# Substitutions in a minibinder against mimivirus R644

The target was the phosphatidylethanolamine-binding protein homolog R644 from Acanthamoeba polyphaga mimivirus.

Target sequence: MSNDFKVIINGQNIDNGQKIIFEKSQDVPKPIFDIGDNEYYTIAMVDPDAPSRENPIYKYFLHMLIVNNYQTLVSFQPPSPPKGSGYHRYFFFLLKQPKYIDQNIWKQQINNNSIRREKFNLSEFISDNKLTVIASTYFKTKR

Starting binder sequence: RKEVTVKNPPDVYPKDVKEVKGAYIEEVKFKGRKLYFLMLKLKTKDGIFYDYIELKKNKDGSYTSIHRNKDKRFKATVDKNLVVDFEKLK

Co-folded model of the target and the binder:
């Protein structure tokens, strides 16, 4: 319950809703959270505002997916909001797993082509894997 | 950040790693504790692959990867000279 979910970018903890300059958003985020005995978490980084908040036809764009605490399933793709599209929000969700996810997933960790980044169905992924939303935070950036 | 040396592209990944673009130890403070990660930026044919490896810091100044139950990917060690070694687990 009391999980102090933090996301560290450029050595700084991101405040919820913080605006950061584009160049700083290019550093790989470090999600930090409480992990108890036999607890496993998924972290998803998504942009609901792709290609723009006004017309988000690629919602959600998946930027990162990590399972079993720190096993990378979909590698971090740095934000690339189109110039003139305004601020994009980049959400991080901390999702509690009911159990360890099968070894087969880690075998896909390098450039996973079986999970689509554009129009990633976050709710279906959560439901299919029986994940529980524990916490979220986000930052905003634009080009 | 502590830069580490990777002498050869690691061969413990399912896909061929062509080049190590970056490797370092990230130290993070969380609730008064120090957490350590080996951060990897790996070039593959499909682009850059970023990976996170939890580390414990040993008394002699080296680091050893932490493996959660059922994690059989590989072991990583970083010696006192900040040289990384990767070893496949069975």
């Amino acid at each position: 319950m009391s999980n102090d979910f933090k996301v560290i970018i450029n050595g700084q903890n991101i405040d919820n809703g913080q605006k950061i300059i584009f160049e700083k958003s290019q550093d790989v985020p470090k999600p930090i959270f409480d992990i108890g005995d036999n607890e496993y978490y998924t972290i998803a980084m998504v942009d609901p505002d792709a290609p723009s908040r006004e017309n988000p036809i690629y919602k959600y764009f998946l930027h990162m997916l990590i399972v079993n605490n720190y096993q990378t399933l979909v590698s971090f793709q740095p934000p690339s909001p189109p110039k003139g599209s305004g601020y994009h929000r980049y959400f991080f969700f901390l999702l509690k797993q009911p159990k360890y996810i099968d070894q087969n997933i880690w075998k896909q960790q390098i450039n996973n082509n079986s999970i689509r980044r554009e129009k990633f169905n976050l709710s279906e992924f959560i439901s299919d894997n029986k994940l529980t939303v524990i916490a979220s935070t986000y930052f905003k950036t634009k080009r | 950040r502590k830069e580490v040396t990777v002498k050869n592209p690691p061969d413990v990944y399912p896909k061929d790693v062509k080049e190590v673009k970056g490797a370092y130890i990230e130290e993070v403070k969380f609730k008064g504790r120090k957490l350590y990660f080996l951060m990897l930026k790996l070039k593959t044919k499909d682009g850059i692959f970023y990976d996170y490896i939890e580390l414990k810091k040993n008394k002699d100044g080296s680091y050893t990867s932490i493996h959660r139950n059922k994690d059989k990917r590989f072991k990583a060690t970083v010696d006192k000279n900040l040289v990384v070694d990767f070893e496949k687990l069975k």

All structures, and all judgments of whether binding rose, fell or held steady, were computed rather than measured.

1. The substitution F49->Y was, by prediction, probably a neutral change, so the starting design remained the baseline. In the binder's third strand, either ring lay against target T72 and S75. The binder shifted on the target, but the added hydroxyl found no hydrogen-bond partner, which may explain why it brought no advantage.

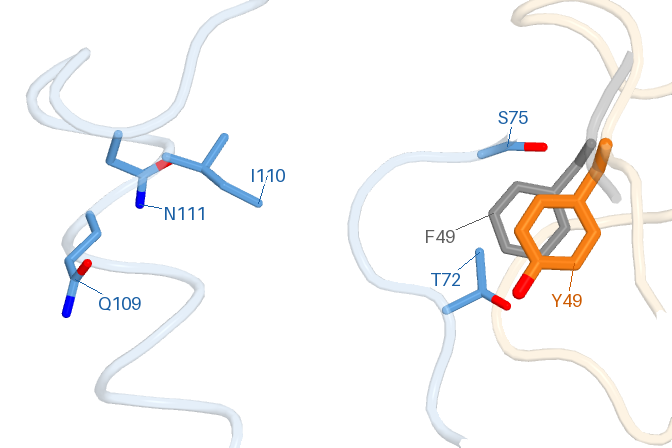
F49->Y is shown with the old side chain in gray, the new one in orange, and target residues, including T72 and S75, in blue. The close-ups each come from a single predicted structure, whose polar contacts are dashed; only those that persist from model to model count as bonds in the text.

2. This candidate modeled K31->N/R68->T, and the pair appeared to leave binding about the same. Binder loop residue 31 exchanged salt bridges with target D4 and D34 for a hydrogen bond to D4. In the fifth strand, R68 had only grazed target I35, whereas threonine touched and hydrogen-bonded to target Y70 in a shifted pose. Gains and losses may have canceled, and neither substitution was kept.

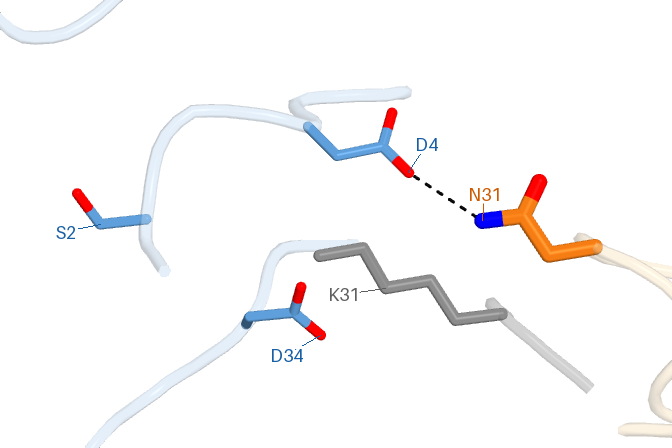
K31->N is shown with target S2, D4 and D34.

3. What K70->G did to predicted binding was leave it essentially as it was. The binder's loop lysine had no stable partner, and glycine only brushed target Q71 and W106. As the binder moved, its E54 and H67 reached target Y70, while its Y52 lost target K30. The baseline was unchanged.

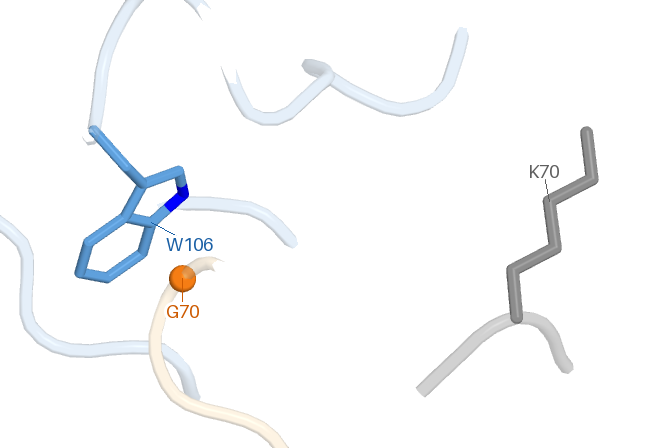
K70->G is shown near target W106, with the old binder laid onto the new pose.

4. R68->V gave what was probably a better binder, according to the prediction. Valine made no lasting target contact in the fifth strand, where arginine had skimmed target I35. The binder repositioned, however, so that its H67 packed against and hydrogen-bonded to target Y70, and its D71 bonded to target N68. The benefit may therefore have been indirect, perhaps reflecting valine's preference for strands. This candidate became the baseline.

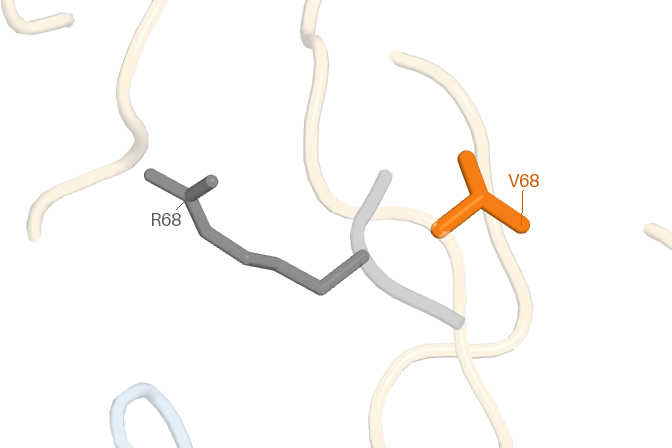
R68->V is shown with the old binder laid onto the new pose and no target residue close enough to draw.

5. Modeled next was E54->L/K70->G, which appeared to impair binding severely. In the baseline, binder E54 in the third strand had no consistent partner, and binder K70 rested against target Y100. The candidate could not be placed reliably on the target, so no contacts were available to explain the loss. It was set aside.

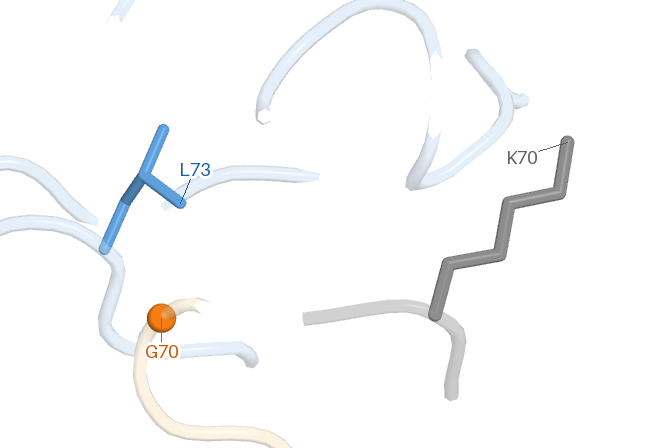
K70->G is shown near target L73, with the old binder laid onto the new pose.

6. What M39->T/K70->G did to predicted binding was strengthen it. In the second strand, methionine had leaned on target K30; the smaller, polar threonine hydrogen-bonded to that residue and packed against target V28. Glycine gave up the lysine's contact with target Y100, but its backbone bonded to target Q103 and to the backbone of target T72. In the altered pose, binder F49 reached target Q77 and R117, and binder Y50 paired its backbone with that of target F76. Neither substitution was tested alone on this baseline, so the credit belonged to the pair, and both were carried forward.

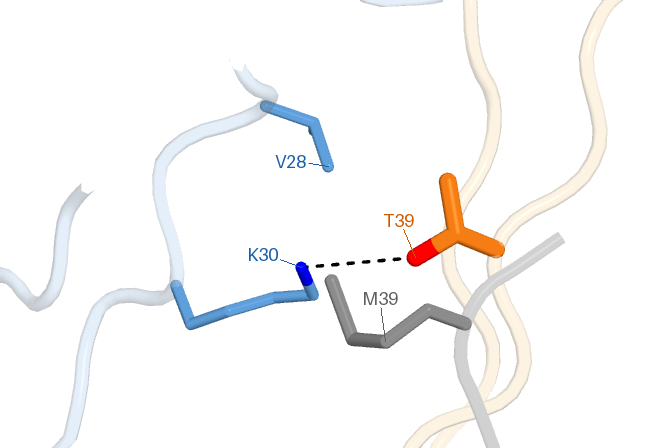
M39->T is shown with target V28 and K30.

7. With D71->M, the computed verdict was probably a worse binder. This loop position lost its backbone hydrogen bond to target Q103, and methionine settled against target L73 and K107 instead. Binder K31 also lost its salt bridge to target D4. The new nonpolar contact apparently did not repay the lost polar ones, and aspartate was retained.

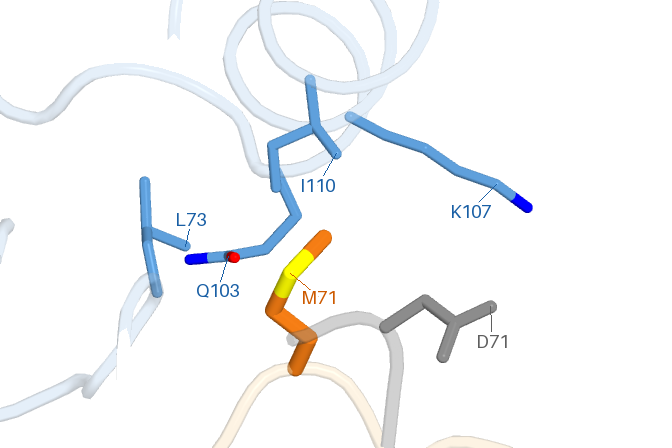
D71->M is shown with target L73, Q103, K107 and I110.

8. The pair modeled here was Y50->I/H67->K, and it appeared to weaken binding greatly. Binder Y50, in the third strand, had covered target V28, F76 and P78. Isoleucine lost both P78 and the backbone bond to F76 as the pose changed. In the fifth strand, lysine did not replace the histidine's hydrogen bond to target T72. Either substitution could have been responsible, and neither was kept.

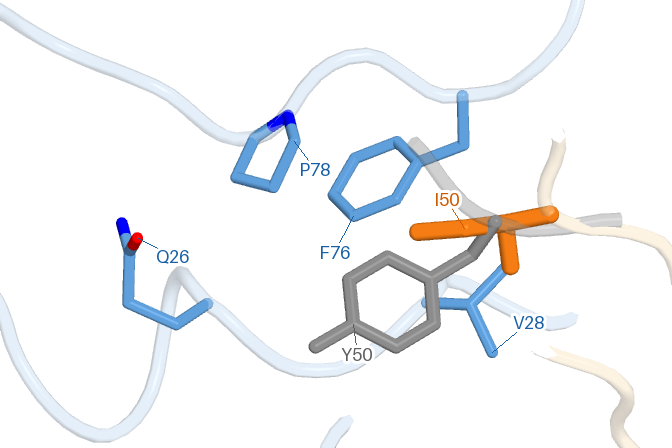
Y50->I is shown with target Q26, V28, F76 and P78.

9. What Y50->V alone did to predicted binding was weaken it sharply. Valine still touched target V28 but no longer packed against F76 or P78, and its backbone bonded to target S75 instead of F76 as the binder shifted. A short, branched side chain seemed unable to span the nonpolar patch that the aromatic ring had covered. Tyrosine stayed.

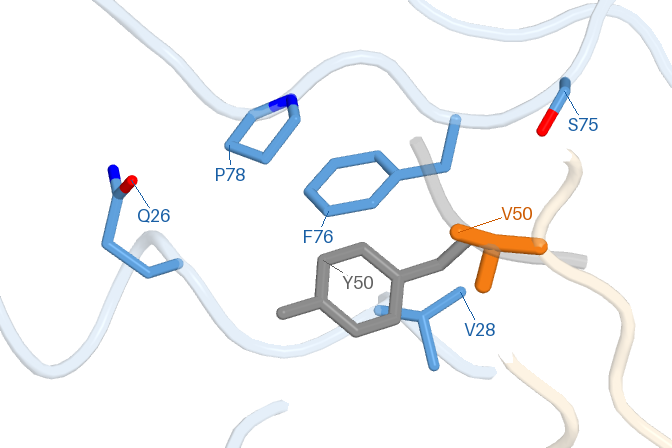
Y50->V is shown with target Q26, V28, S75, F76 and P78.

10. N69->Y was computed to be a probably neutral substitution. The fifth-strand asparagine had contacted target T72 and hydrogen-bonded to target S75, while tyrosine lay against both without that bond. Broader packing plausibly compensated for the lost polar interaction, and the baseline stood.

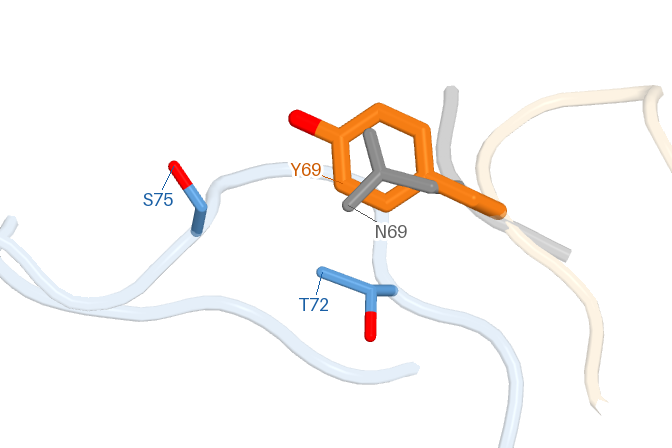
N69->Y is shown with target T72 and S75.

11. When V68->Q/G70->T was modeled, it appeared to impair binding. Binder V68 had packed against target Q71, both positions had bonded to the backbone of target T72, and G70 had also bonded to target Q103. Glutamine held no stable contact, and threonine only skimmed the surface. The loss of backbone pairing was a likely cause, though it could not be assigned to either substitution. Both were dropped.

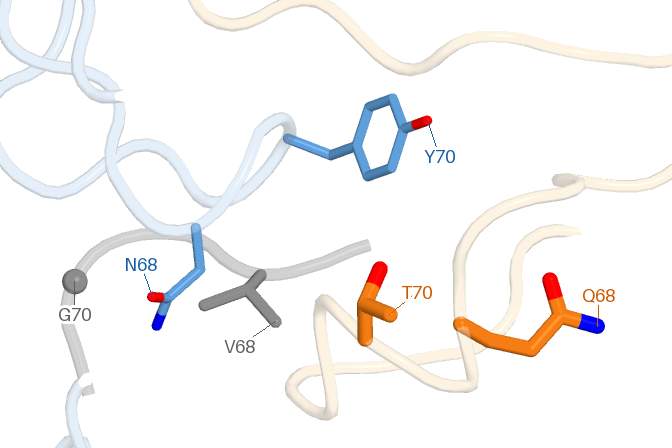
V68->Q/G70->T is shown near target N68 and Y70, with the old binder laid onto the new pose.

12. The predicted effect of Y50->M was to weaken binding. Methionine preserved the packing against target V28 and F76 and the backbone bond to F76, and it added target D27, but it missed P78. Binder D51 also lost its hold on target T72. The penalty was milder than with valine, suggesting that a long, flexible chain could partly stand in for the ring. The baseline kept tyrosine.

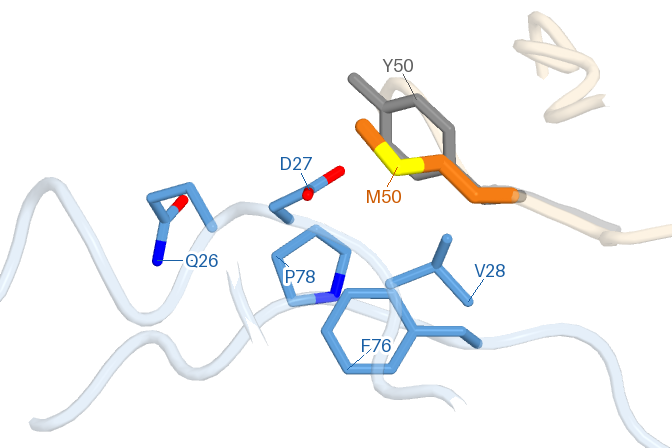
Y50->M is shown with target Q26, D27, V28, F76 and P78.

13. For G70->Y, the prediction was probably no change in binding. The binder's new tyrosine lost glycine's backbone pairing with target T72 but packed against that residue, while its backbone kept the bond to target Q103 and added one to target Q71. The loop could apparently accept a large side chain when its backbone stayed engaged. With nothing gained overall, glycine remained.

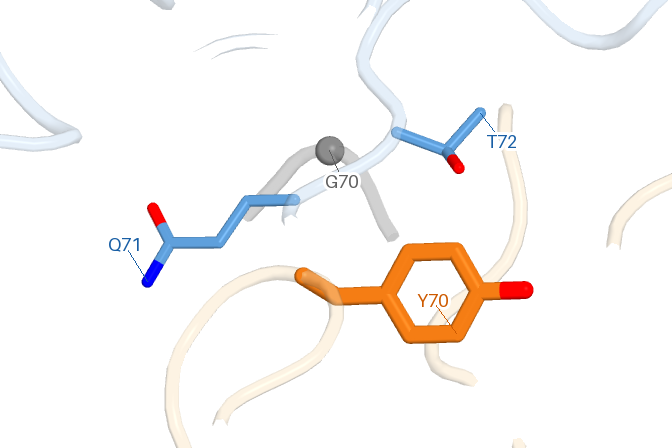
G70->Y is shown near target Q71 and T72, with the old binder laid onto the new pose.

14. What was modeled in this case was Y50->V/H67->K, and it appeared to reduce binding greatly. Valine again kept target V28 but lost the packing against F76 and P78 in a displaced pose, and lysine lost the histidine's bond to target T72. Because Y50->V had been very damaging alone, the candidate revealed little about position 67. It was not adopted.

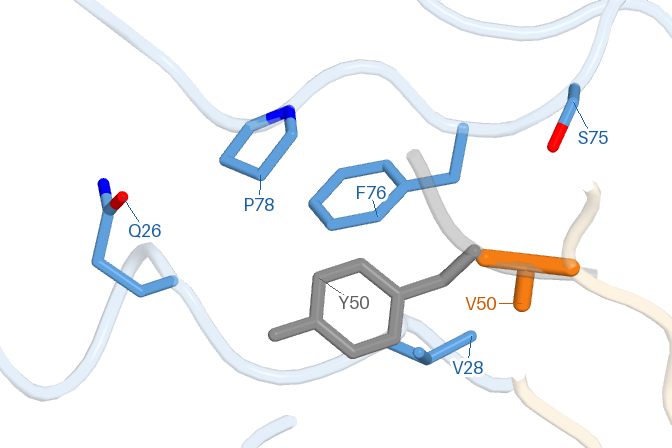
Y50->V is shown among target Q26, V28, S75, F76 and P78.

15. What G70->S did to computed binding was weaken it severely. Serine made only glancing contact with target Q71, and the backbone bonds to target T72 and Q103 disappeared, as did the bond from binder T39 to target K30. Size alone could not explain this, since tyrosine had been tolerated. Loss of the loop's backbone bonds without replacement seemed the better explanation, and glycine was retained.

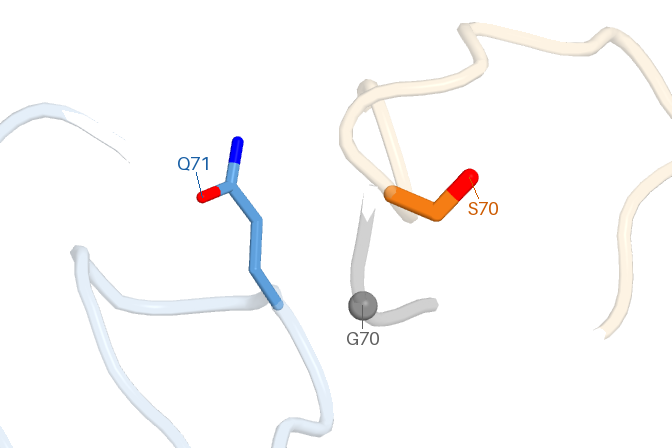
G70->S is shown near target Q71, with the old binder laid onto the new pose.

16. E54->L yielded, by prediction, probably a better binder. Both side chains lay against target Y70 from the third strand, but leucine offered the ring a nonpolar surface, presumably a better match than a carboxylate. Binder F37 now also reached target Y70, and binder Y52 reached target M64. This candidate became the baseline. The same substitution had fared badly in candidate 5, which differed only in having methionine at position 39, so T39 evidently mattered in this combination.

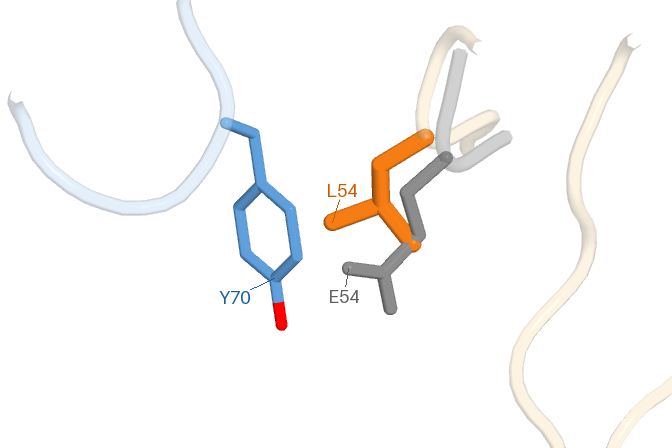
E54->L is shown with target Y70.

17. This candidate modeled F49->A/H67->Q, which appeared to impair binding greatly. Binder F49 had rested against target Q77 and R117, whereas alanine scarcely reached target S75 and F76. Glutamine packed against target Y70, which histidine had only brushed. Removal of the phenyl ring was the more obvious suspect, but the substitutions were not tested separately. Neither was kept.

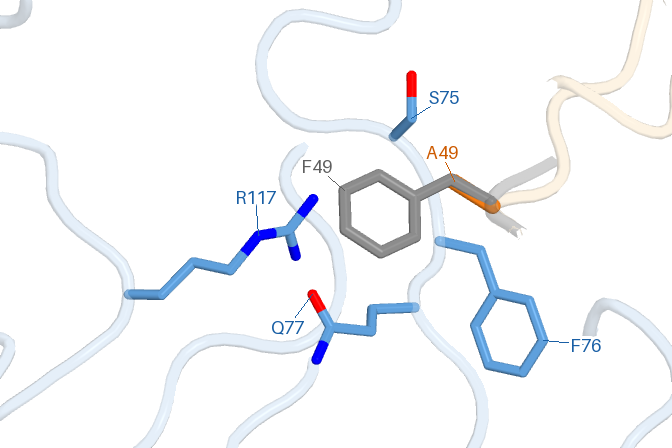
F49->A is shown with target S75, F76, Q77 and R117.

The best design overall was candidate 16, which carried M39->T/E54->L/R68->V/K70->G. It was predicted to bind far better than the starting design, and its interface was modeled with confidence.

Final binder sequence: RKEVTVKNPPDVYPKDVKEVKGAYIEEVKFKGRKLYFLTLKLKTKDGIFYDYILLKKNKDGSYTSIHVNGDKRFKATVDKNLVVDFEKLK

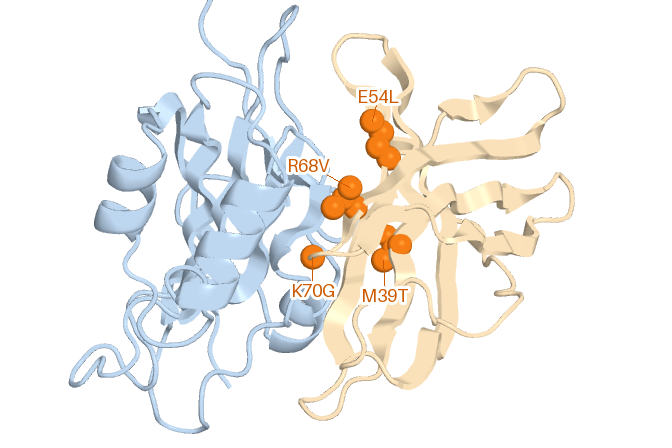
The final complex is shown with the target in pale blue, the binder in pale orange, and the side chains that differ from the start as orange spheres.

The predictions favored a binder that presented aromatic and nonpolar side chains along its third strand. Position 50 did best with tyrosine, which spanned target V28, F76 and P78. Position 49 placed a ring against target Q77 and R117, binder Y52 covered target K30, P31, M64 and I66, and position 54 preferred leucine to glutamate beside target Y70 once the small, polar T39 was present to bond with target K30. Binder V28, F30, L35 and F37 gathered around target I32, though these positions were never varied. Charges were paired as well: binder R1 with target D27, binder E26 with target K30, and binder K31 with target D4 and D34.

The predictions also favored keeping the backbone of binder residues 68 to 70 hydrogen-bonded to the target around T72 and Q103. Valine suited position 68, glycine or tyrosine suited position 70, and position 69 accepted asparagine or tyrosine. They disfavored aliphatic replacements for Y50, serine at 70, methionine at 71, and L54 with G70 while M39 remained. The pairs V68->Q/G70->T and F49->A/H67->Q were also unfavorable, although the share of each substitution stayed unresolved.